Computed mutations in a nanobody against a metallo-beta-lactamase domain-containing protein

The target is a metallo-beta-lactamase domain-containing protein from Mesangiospermae, the main group of flowering plants, and the sequence shown may be only one domain of it. The binder is a nanobody, and its residues are numbered sequentially along the chain shown, not by an antibody scheme.

Target sequence: QVIPLPVWHGQGYRSLGFRFGDICYISDVSDIPDETYKLLEDCQLLILDALRPDRSSSTHFGLPRALEEVRKIKPKRTLFTG

Starting nanobody sequence: QVQLQESGGGLVQPGGSLRLSCAASGSIFLILESGWYRQTPGNQRELVATIFLPGVAYYADSLKGRFTISRENAENTVYLQMNSLKPEDTAIYYCKYLILLSLEYVNDYWGQGTQVTVSS

Here is the predicted structure of the unmutated complex.
Amino acid sequence: QVIPLPVWHGQGYRSLGFRFGDICYISDVSDIPDETYKLLEDCQLLILDALRPDRSSSTHFGLPRALEEVRKIKPKRTLFTG
Amino acid sequence: QVQLQESGGGLVQPGGSLRLSCAASGSIFLILESGWYRQTPGNQRELVATIFLPGVAYYADSLKGRFTISRENAENTVYLQMNSLKPEDTAIYYCKYLILLSLEYVNDYWGQGTQVTVSS
């Protein structure tokens, strides 16, 4: 079963991450709505797109912000993509 | 080890159609997303279309309804149906897979590229 994870992709635009059991995959994200954190509870593996060095924009996380989110979500393991 | 096999490119007249395919094989735990990019000389690769594991597709705005991405899960194959082709669609098309090989390793994999040429 796949659970959609609503996230923001720039101002006023929505995108989706996805949860597959204990694995969460989030890409194309600029912010995570407060209600989405409930869907991220007990995440074992978080796969987070945070290493797109050619994109410095309001539509994507940089690495410092991605690390803040990891500290909030507290997954057992994190893999960064990008 | 992951290998990608692309096919379906070639020469076509304006207004014509092509279907690209890209099959992934090897040691794969989970395919997170797959799709296509294209590139013309002197430019960066640009997104054409991508499809995520649950079947949600995303397209570059410039293609507005001419291209359709689809996937066959049993064969780990992603397709790009290209209709109403224009000379400006001429490019090398690359498939891209984002693959979780194990719970400890995720990576992008790119195809070798297939030429699409739209010319009379």

Structures and outcomes here were all computed, not measured, so any of the binding effects described could be wrong.

The P54->L variant, altered in CDR2, was predicted to show weaker binding than the best design so far, which at this point was the starting nanobody. P54 had packed against V2 and F18 of the target. Leucine is also greasy, but larger and more flexible, and the model could not place it with confidence. The contacts therefore don't explain the loss, and the starting nanobody was kept.

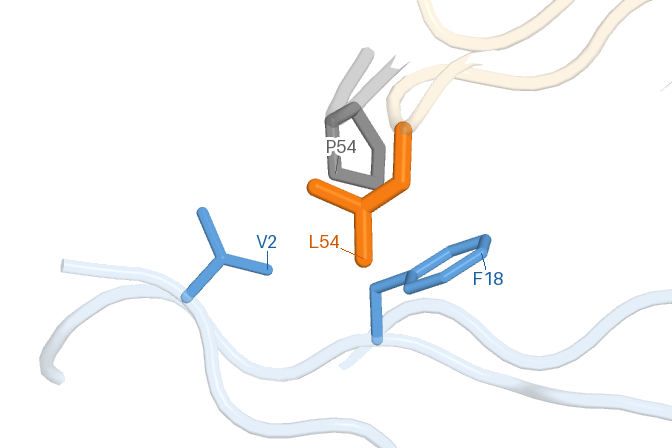
Close-up of P54->L near target residues V2 and F18, with the old side chain in gray, the new one in orange and the target's residues in blue. In every panel, a dashed line is a polar contact in that particular model; the discussion ignores those that don't recur across predictions.

Following F52->Y, also in CDR2, the binder was expected to bind the target less tightly than the best design so far. F52 had laid its ring against F18 and Y25 of the target. Tyrosine keeps the ring and adds a polar hydroxyl, which may be unwelcome beside such a greasy surface. That is only an inference, since the new side chain had no reliable modelled position. The starting nanobody was kept again.

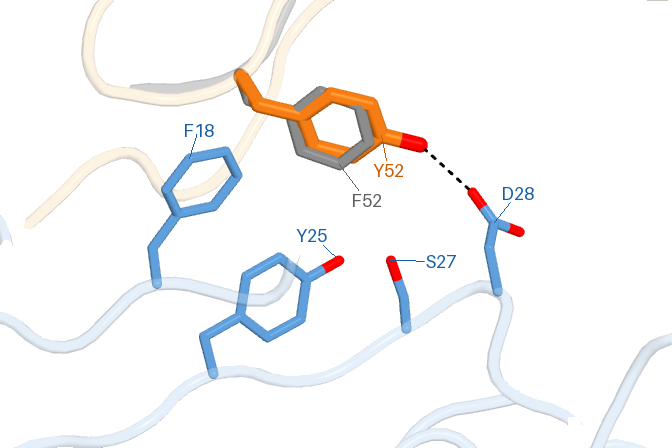
Close-up of F52->Y near target residues F18, Y25, S27 and D28.

The affinity conferred by L100->I, in CDR3, was modelled to trail that of the best design so far. L100 had packed on L45 and I47 of the target. Isoleucine has the same number of carbons and is just as greasy, but it branches at a different point, so the shape of the side chain may matter here as much as its oiliness. The pose was too uncertain to show which contacts survived. The starting nanobody still stood.

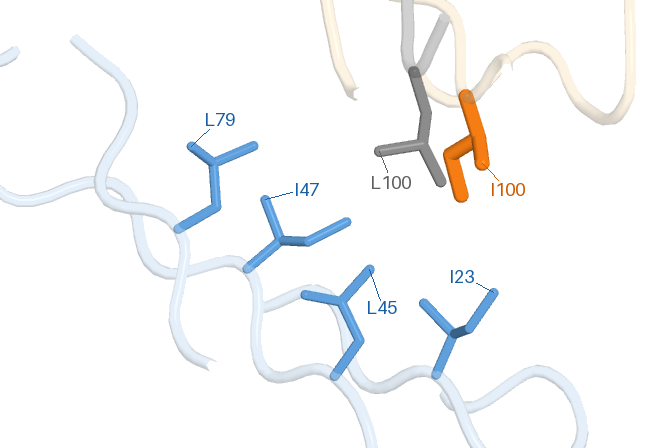
Close-up of L100->I near target residues I23, L45, I47 and L79.

The L98->K variant, in CDR3, was predicted to show stronger binding than the best design so far. L98 had packed only on the target's Y25. In the model, K98 still covered Y25, and it also packed on the target's T81 and formed a hydrogen bond with it. A long side chain ending in a charged, polar group probably suits a spot where a greasy residue and a polar one lie close together. K98 was carried forward.

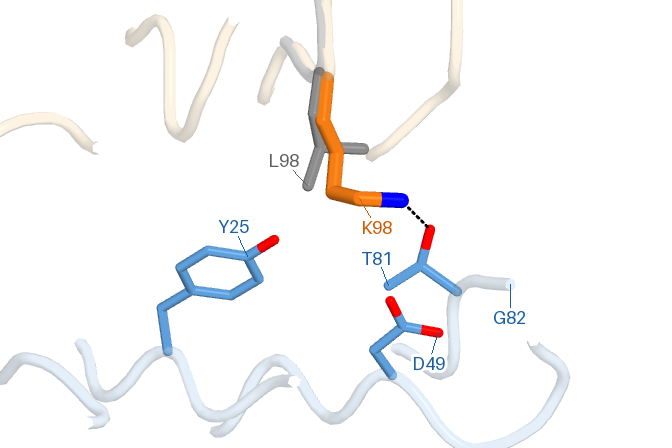
Close-up of L98->K near target residues Y25, D49, T81 and G82.

Following L53->P, in CDR2, the binder was expected to bind the target far more tightly than the best design so far. L53 had packed on the target's F20, and so did P53. The only other change was in CDR1, where the binder's E33 now packed on the target's Y25 as well. These contacts seem too modest to account for so large a predicted gain, and its cause remains open. P53 joined K98 in the design carried forward.

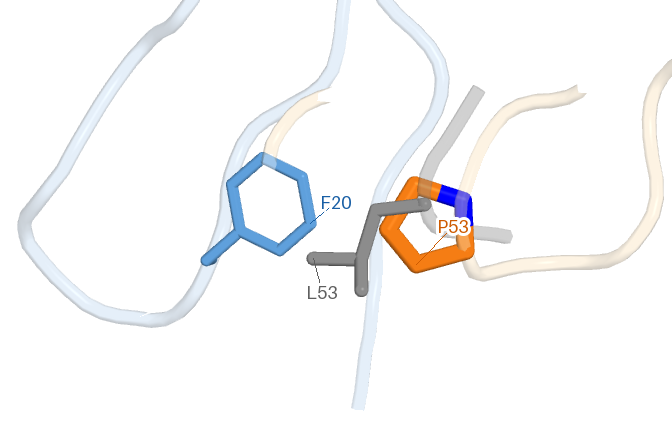
Close-up of L53->P near target residue F20.

The affinity conferred by Y58->H, at the end of CDR2, was modelled to be about equal to that of the best design so far. The side chain of Y58 had made a hydrogen bond to the backbone of the target's L16, whereas H58 made no steady contact with the target. Elsewhere, the binder's F29 and L100 both picked up packing on the target's I23, which may have offset the loss. With no clear gain, the mutation was not kept.

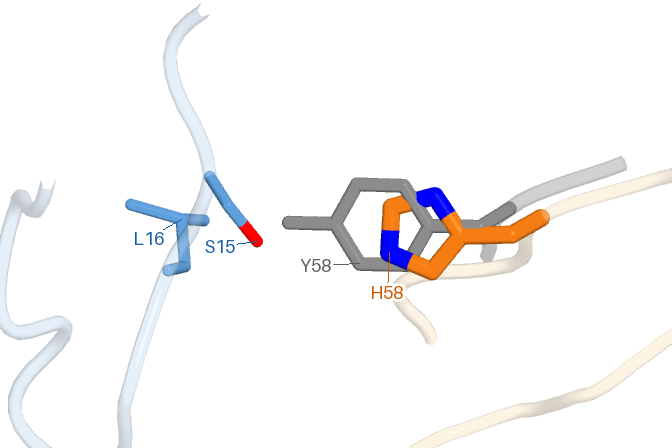
Close-up of Y58->H near target residues S15 and L16.

The L100->M variant was predicted to show weaker binding than the best design so far. L100 had packed on the target's L45 and I47, while M100 packed on I23 and I47. Around it, the binder's L32 gained packing on F20, and V106 exchanged L79 for I47. Methionine is greasy too, but longer and unbranched, and it probably fills this space less well than leucine. L100 stayed.

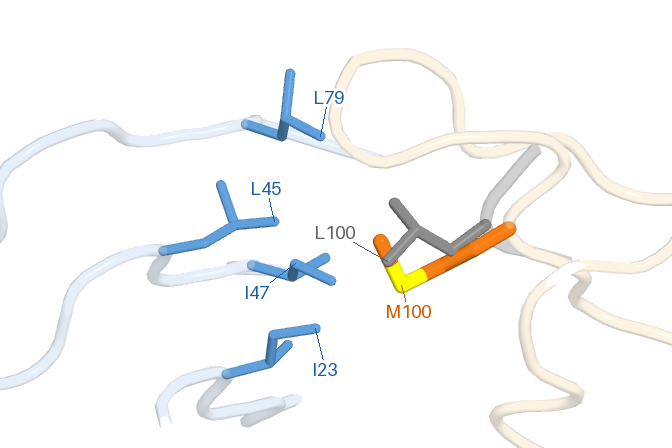
Close-up of L100->M near target residues I23, L45, I47 and L79.

Following E104->Y, in CDR3, the binder was expected to bind the target about as tightly as the best design so far. E104 had packed on the target's R77. Y104 also packed there and formed a hydrogen bond to the same arginine. Tyrosine gives up the negative charge that should appeal to a positive arginine, but its ring and hydroxyl may have made up for it. The mutation was not carried forward.

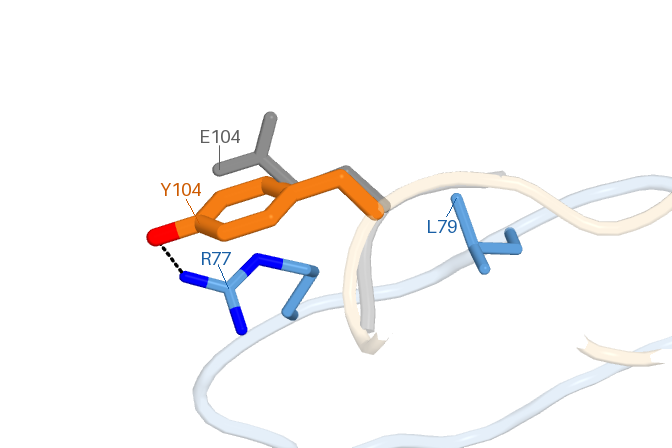
Close-up of E104->Y near target residues R77 and L79.

The affinity conferred by L32->I, in CDR1, was modelled to trail that of the best design so far by a large margin. Yet I32 packed on the same two target residues as L32, Y25 and I47, and the binder's L103 even gained packing on I23. The listed contacts therefore don't explain the drop. Only the branching of the side chain differs, so this position may be very sensitive to shape. L32 was retained.

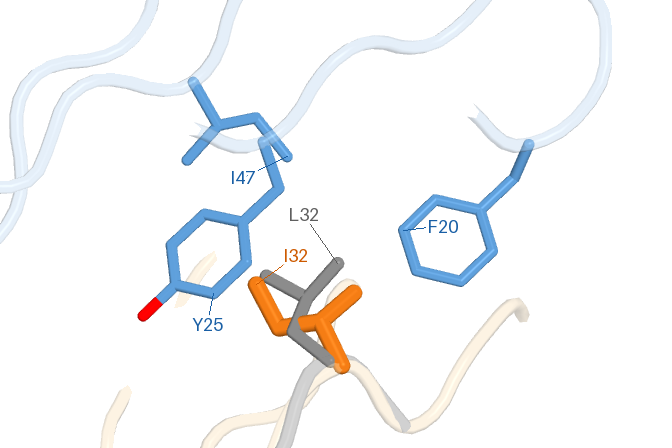
Close-up of L32->I near target residues F20, Y25 and I47.

The variant combining L32->I with E104->N was predicted to show far weaker binding than the best design so far. I32 kept its packing on the target's Y25 but lost I47, and the binder's E33 no longer packed on Y25. N104 made a hydrogen bond to R77 in place of E104's packing. L32->I had already looked very costly alone, so it could account for much of the loss, but the share due to the uncharged asparagine cannot be separated. Neither mutation was kept.

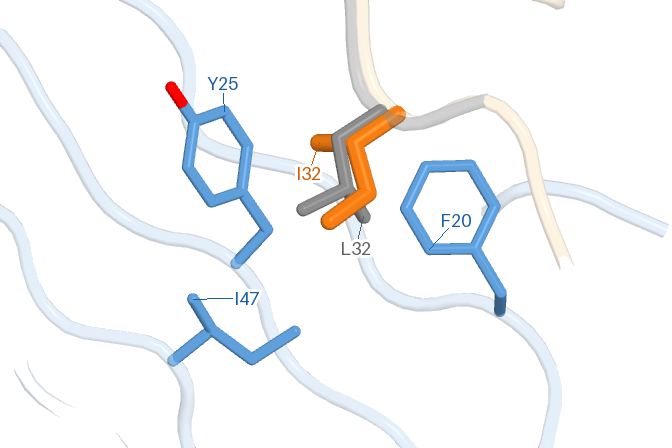
Close-up of L32->I, from the design that also carried E104->N, near target residues F20, Y25 and I47.

Following P54->L together with L103->M, in CDR2 and CDR3, the binder was expected to bind the target more tightly than the best design so far. P54 had packed on the target's V2 and F18, and L54 reached P4 as well. L103 had only brushed I23, L45, R77 and L79, whereas M103 packed firmly on I23 and L45. The binder's F29 and L100 also gained I23, and P53 gained F18, while E33 lost its packing on Y25. Wider greasy coverage is a plausible reason for the gain, but the credit cannot be divided. P54->L alone had looked unfavorable in the starting nanobody, before K98 and P53 were in place, and L103->M was not tested alone. Both mutations were carried forward.

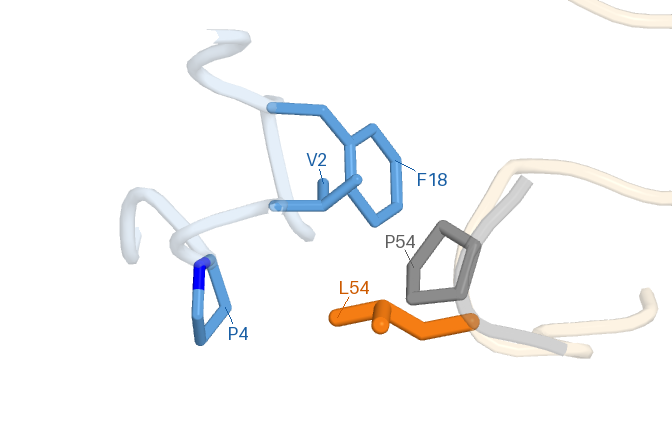
Close-up of P54->L, from the design that also carried L103->M, near target residues V2, P4 and F18.

The affinity conferred by F52->G was modelled to trail that of the best design so far by a large margin. Glycine has no side chain to replace the ring that had covered the target's F18 and Y25, and no steady contact remained at this position. The binder's V56 also lost its packing on F18, and E33 came close to the target's D28, which carries the same negative charge. Losing the aromatic ring is the likeliest reason for the drop. F52 stayed.

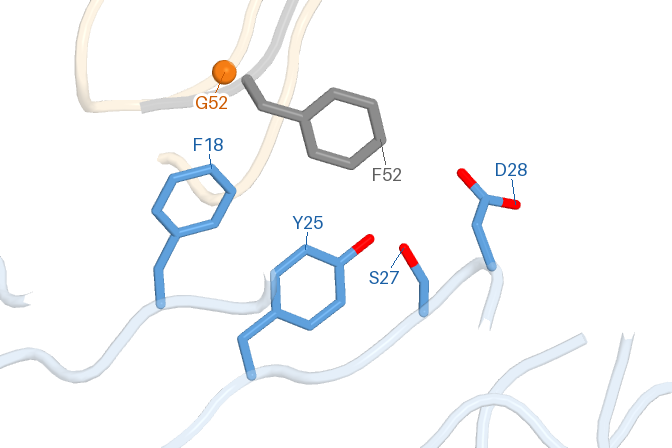
Close-up of F52->G near target residues F18, Y25, S27 and D28.

The variant combining L32->Y with E104->W was predicted to show far weaker binding than the best design so far. L32 had packed on the target's F20, Y25 and I47, and E104 had both packed on R77 and formed a salt bridge with it. Tryptophan cannot supply that negative charge, and tyrosine brings extra bulk to position 32. Neither new side chain was placed reliably, though, so this design alone cannot show which change did the harm. Both were dropped.

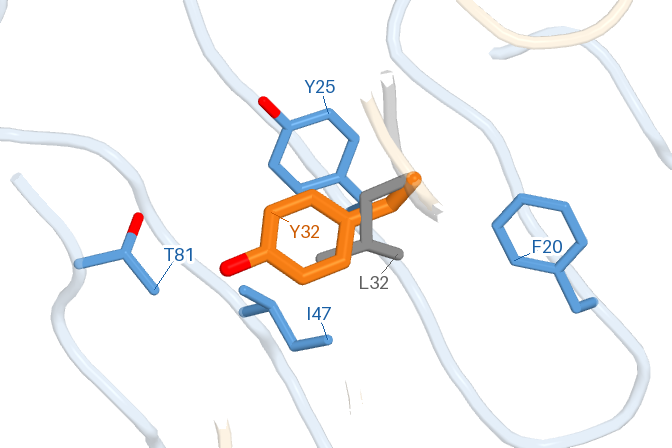
Close-up of L32->Y, from the design that also carried E104->W, near target residues F20, Y25, I47 and T81.

Following L100->F, the binder was expected to bind the target far less tightly than the best design so far. F100 kept all of L100's packing, on I23, L45 and I47 of the target, and added L79. Meanwhile the binder's M103 lost L45, and V106 moved from L79 to I47. The larger ring probably crowded its neighbors, so more contacts at one position did not mean a better interface. L100 was retained.

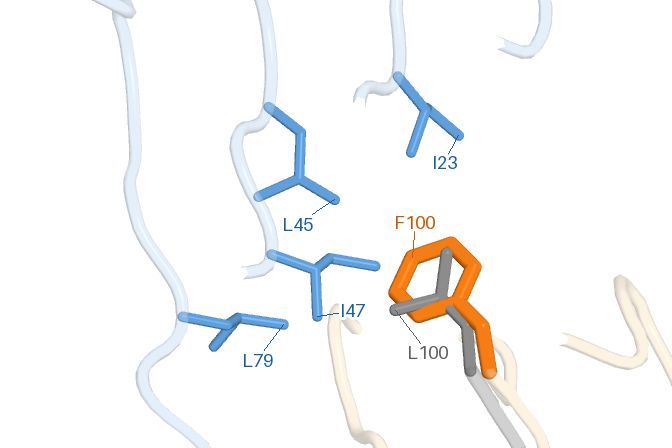
Close-up of L100->F near target residues I23, L45, I47 and L79.

The affinity conferred by L32->Y alone was modelled to trail that of the best design so far by a large margin. Y32 still packed on the target's F20, Y25 and I47. Nearby, the binder's K98 gave up its packing on Y25 and formed a salt bridge with D49, while V106 gained I47. Tyrosine's greater size and its polar hydroxyl may both fit poorly here. This result suggests that L32->Y was damaging in the earlier pair too, though the effect of E104->W remains unknown. L32 stayed.

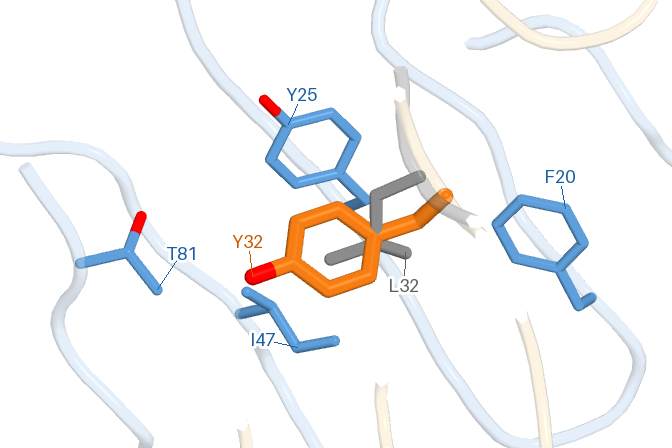
Close-up of L32->Y near target residues F20, Y25, I47 and T81.

The L30->F variant, in CDR1, was predicted to show weaker binding than the best design so far. Both L30 and F30 packed on the target's F20, but with phenylalanine in place the binder's P53 lost its own packing on that residue. The bulkier ring may have taken space that P53 had been using. L30 was kept.

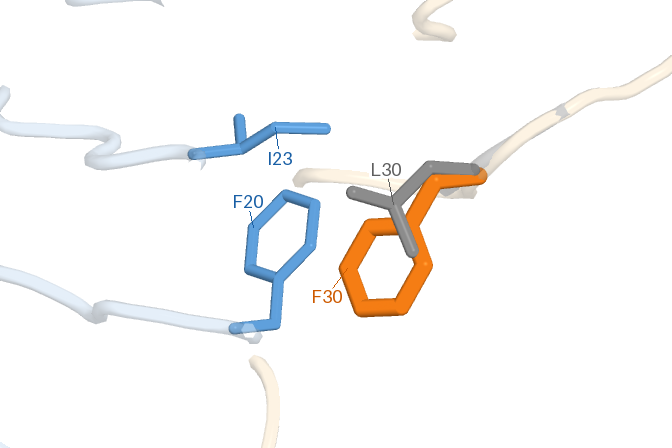
Close-up of L30->F near target residues F20 and I23.

Following Y105->L, in CDR3, the binder was expected to bind the target about as tightly as the best design so far. Y105 and L105 each made only a glancing contact with the target's L79. Swapping a large aromatic side chain for a smaller greasy one probably matters little where so little is touched. The mutation was not carried forward.

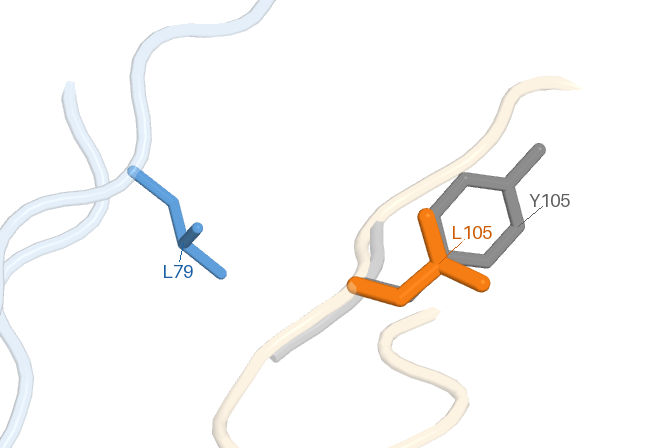
Close-up of Y105->L near target residue L79.

The affinity conferred by L32->P with L100->I was modelled to trail that of the best design so far by a large margin. L32 had packed on the target's F20, Y25 and I47, and L100 on I23, L45 and I47. The model gave no trustworthy position for either replacement, so the contacts cannot explain the result. L100->I had looked unfavorable alone in the starting nanobody, but L32->P was not tested separately, and the blame cannot be shared out. Both leucines stayed.

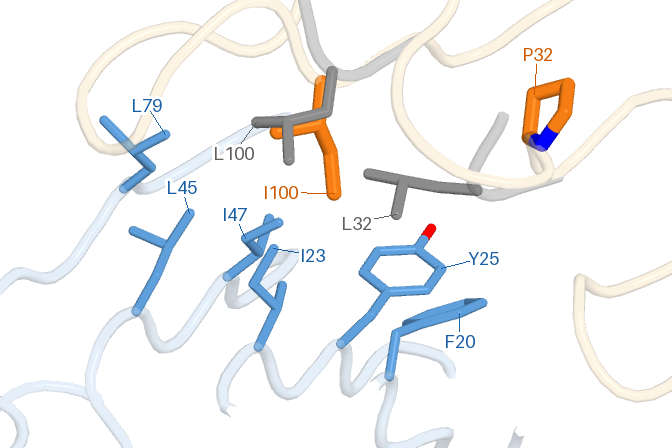
Close-up of L32->P and L100->I, with the variant laid onto the earlier design's pose, near target residues F20, I23, Y25, L45, I47 and L79.

The Y58->F variant was predicted to show weaker binding than the best design so far. Y58 had lightly touched the target's S15 and L16, and F58 touched only S15. Phenylalanine lacks tyrosine's hydroxyl, but contacts this slight don't explain the loss, particularly as histidine had cost little here in an earlier design. Y58 was kept.

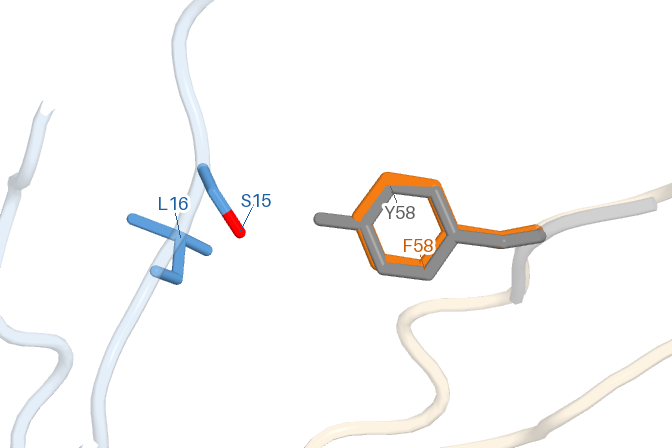
Close-up of Y58->F near target residues S15 and L16.

The overall best was therefore the design that brought in L54 and M103 on top of K98 and P53. It was predicted to bind far more tightly than the starting nanobody.

Final nanobody sequence: QVQLQESGGGLVQPGGSLRLSCAASGSIFLILESGWYRQTPGNQRELVATIFPLGVAYYADSLKGRFTISRENAENTVYLQMNSLKPEDTAIYYCKYKILLSMEYVNDYWGQGTQVTVSS

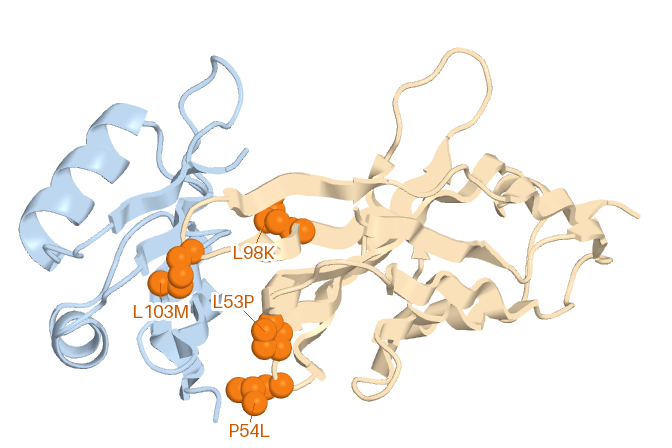
The whole final complex, with the target in pale blue, the binder in pale orange, and the side chains that differ from the start shown as orange spheres.

The predictions favor a binder that covers this target's greasy surface with closely fitted side chains and places polar or charged groups only where they have a partner. At positions 32 and 100, which lie over F20, I23, Y25, L45 and I47 of the target, they favor leucine. Isoleucine and tyrosine looked very costly at 32, and isoleucine, methionine and phenylalanine all looked worse at 100. Position 52 appears to need phenylalanine against F18 and Y25, since both adding a hydroxyl and losing the ring looked unfavorable. Leucine also looked better than phenylalanine at position 30, beside F20.

Proline at 53 had the largest predicted benefit of any single mutation, for reasons the contacts leave unclear. Lysine at 98 suits the pairing of Y25 with T81. Leucine at 54 and methionine at 103 are favored together, but their separate contributions are unknown. At 104, facing R77, glutamate did well and tyrosine looked equivalent, while asparagine and tryptophan were tried only alongside harmful changes at 32. Position 58 accepted histidine but not phenylalanine, and 105 seemed indifferent to the one change tried. The main things to avoid are reshaping the central leucines, removing the ring at 52, and assuming that extra bulk or extra contacts will by themselves raise the predicted affinity.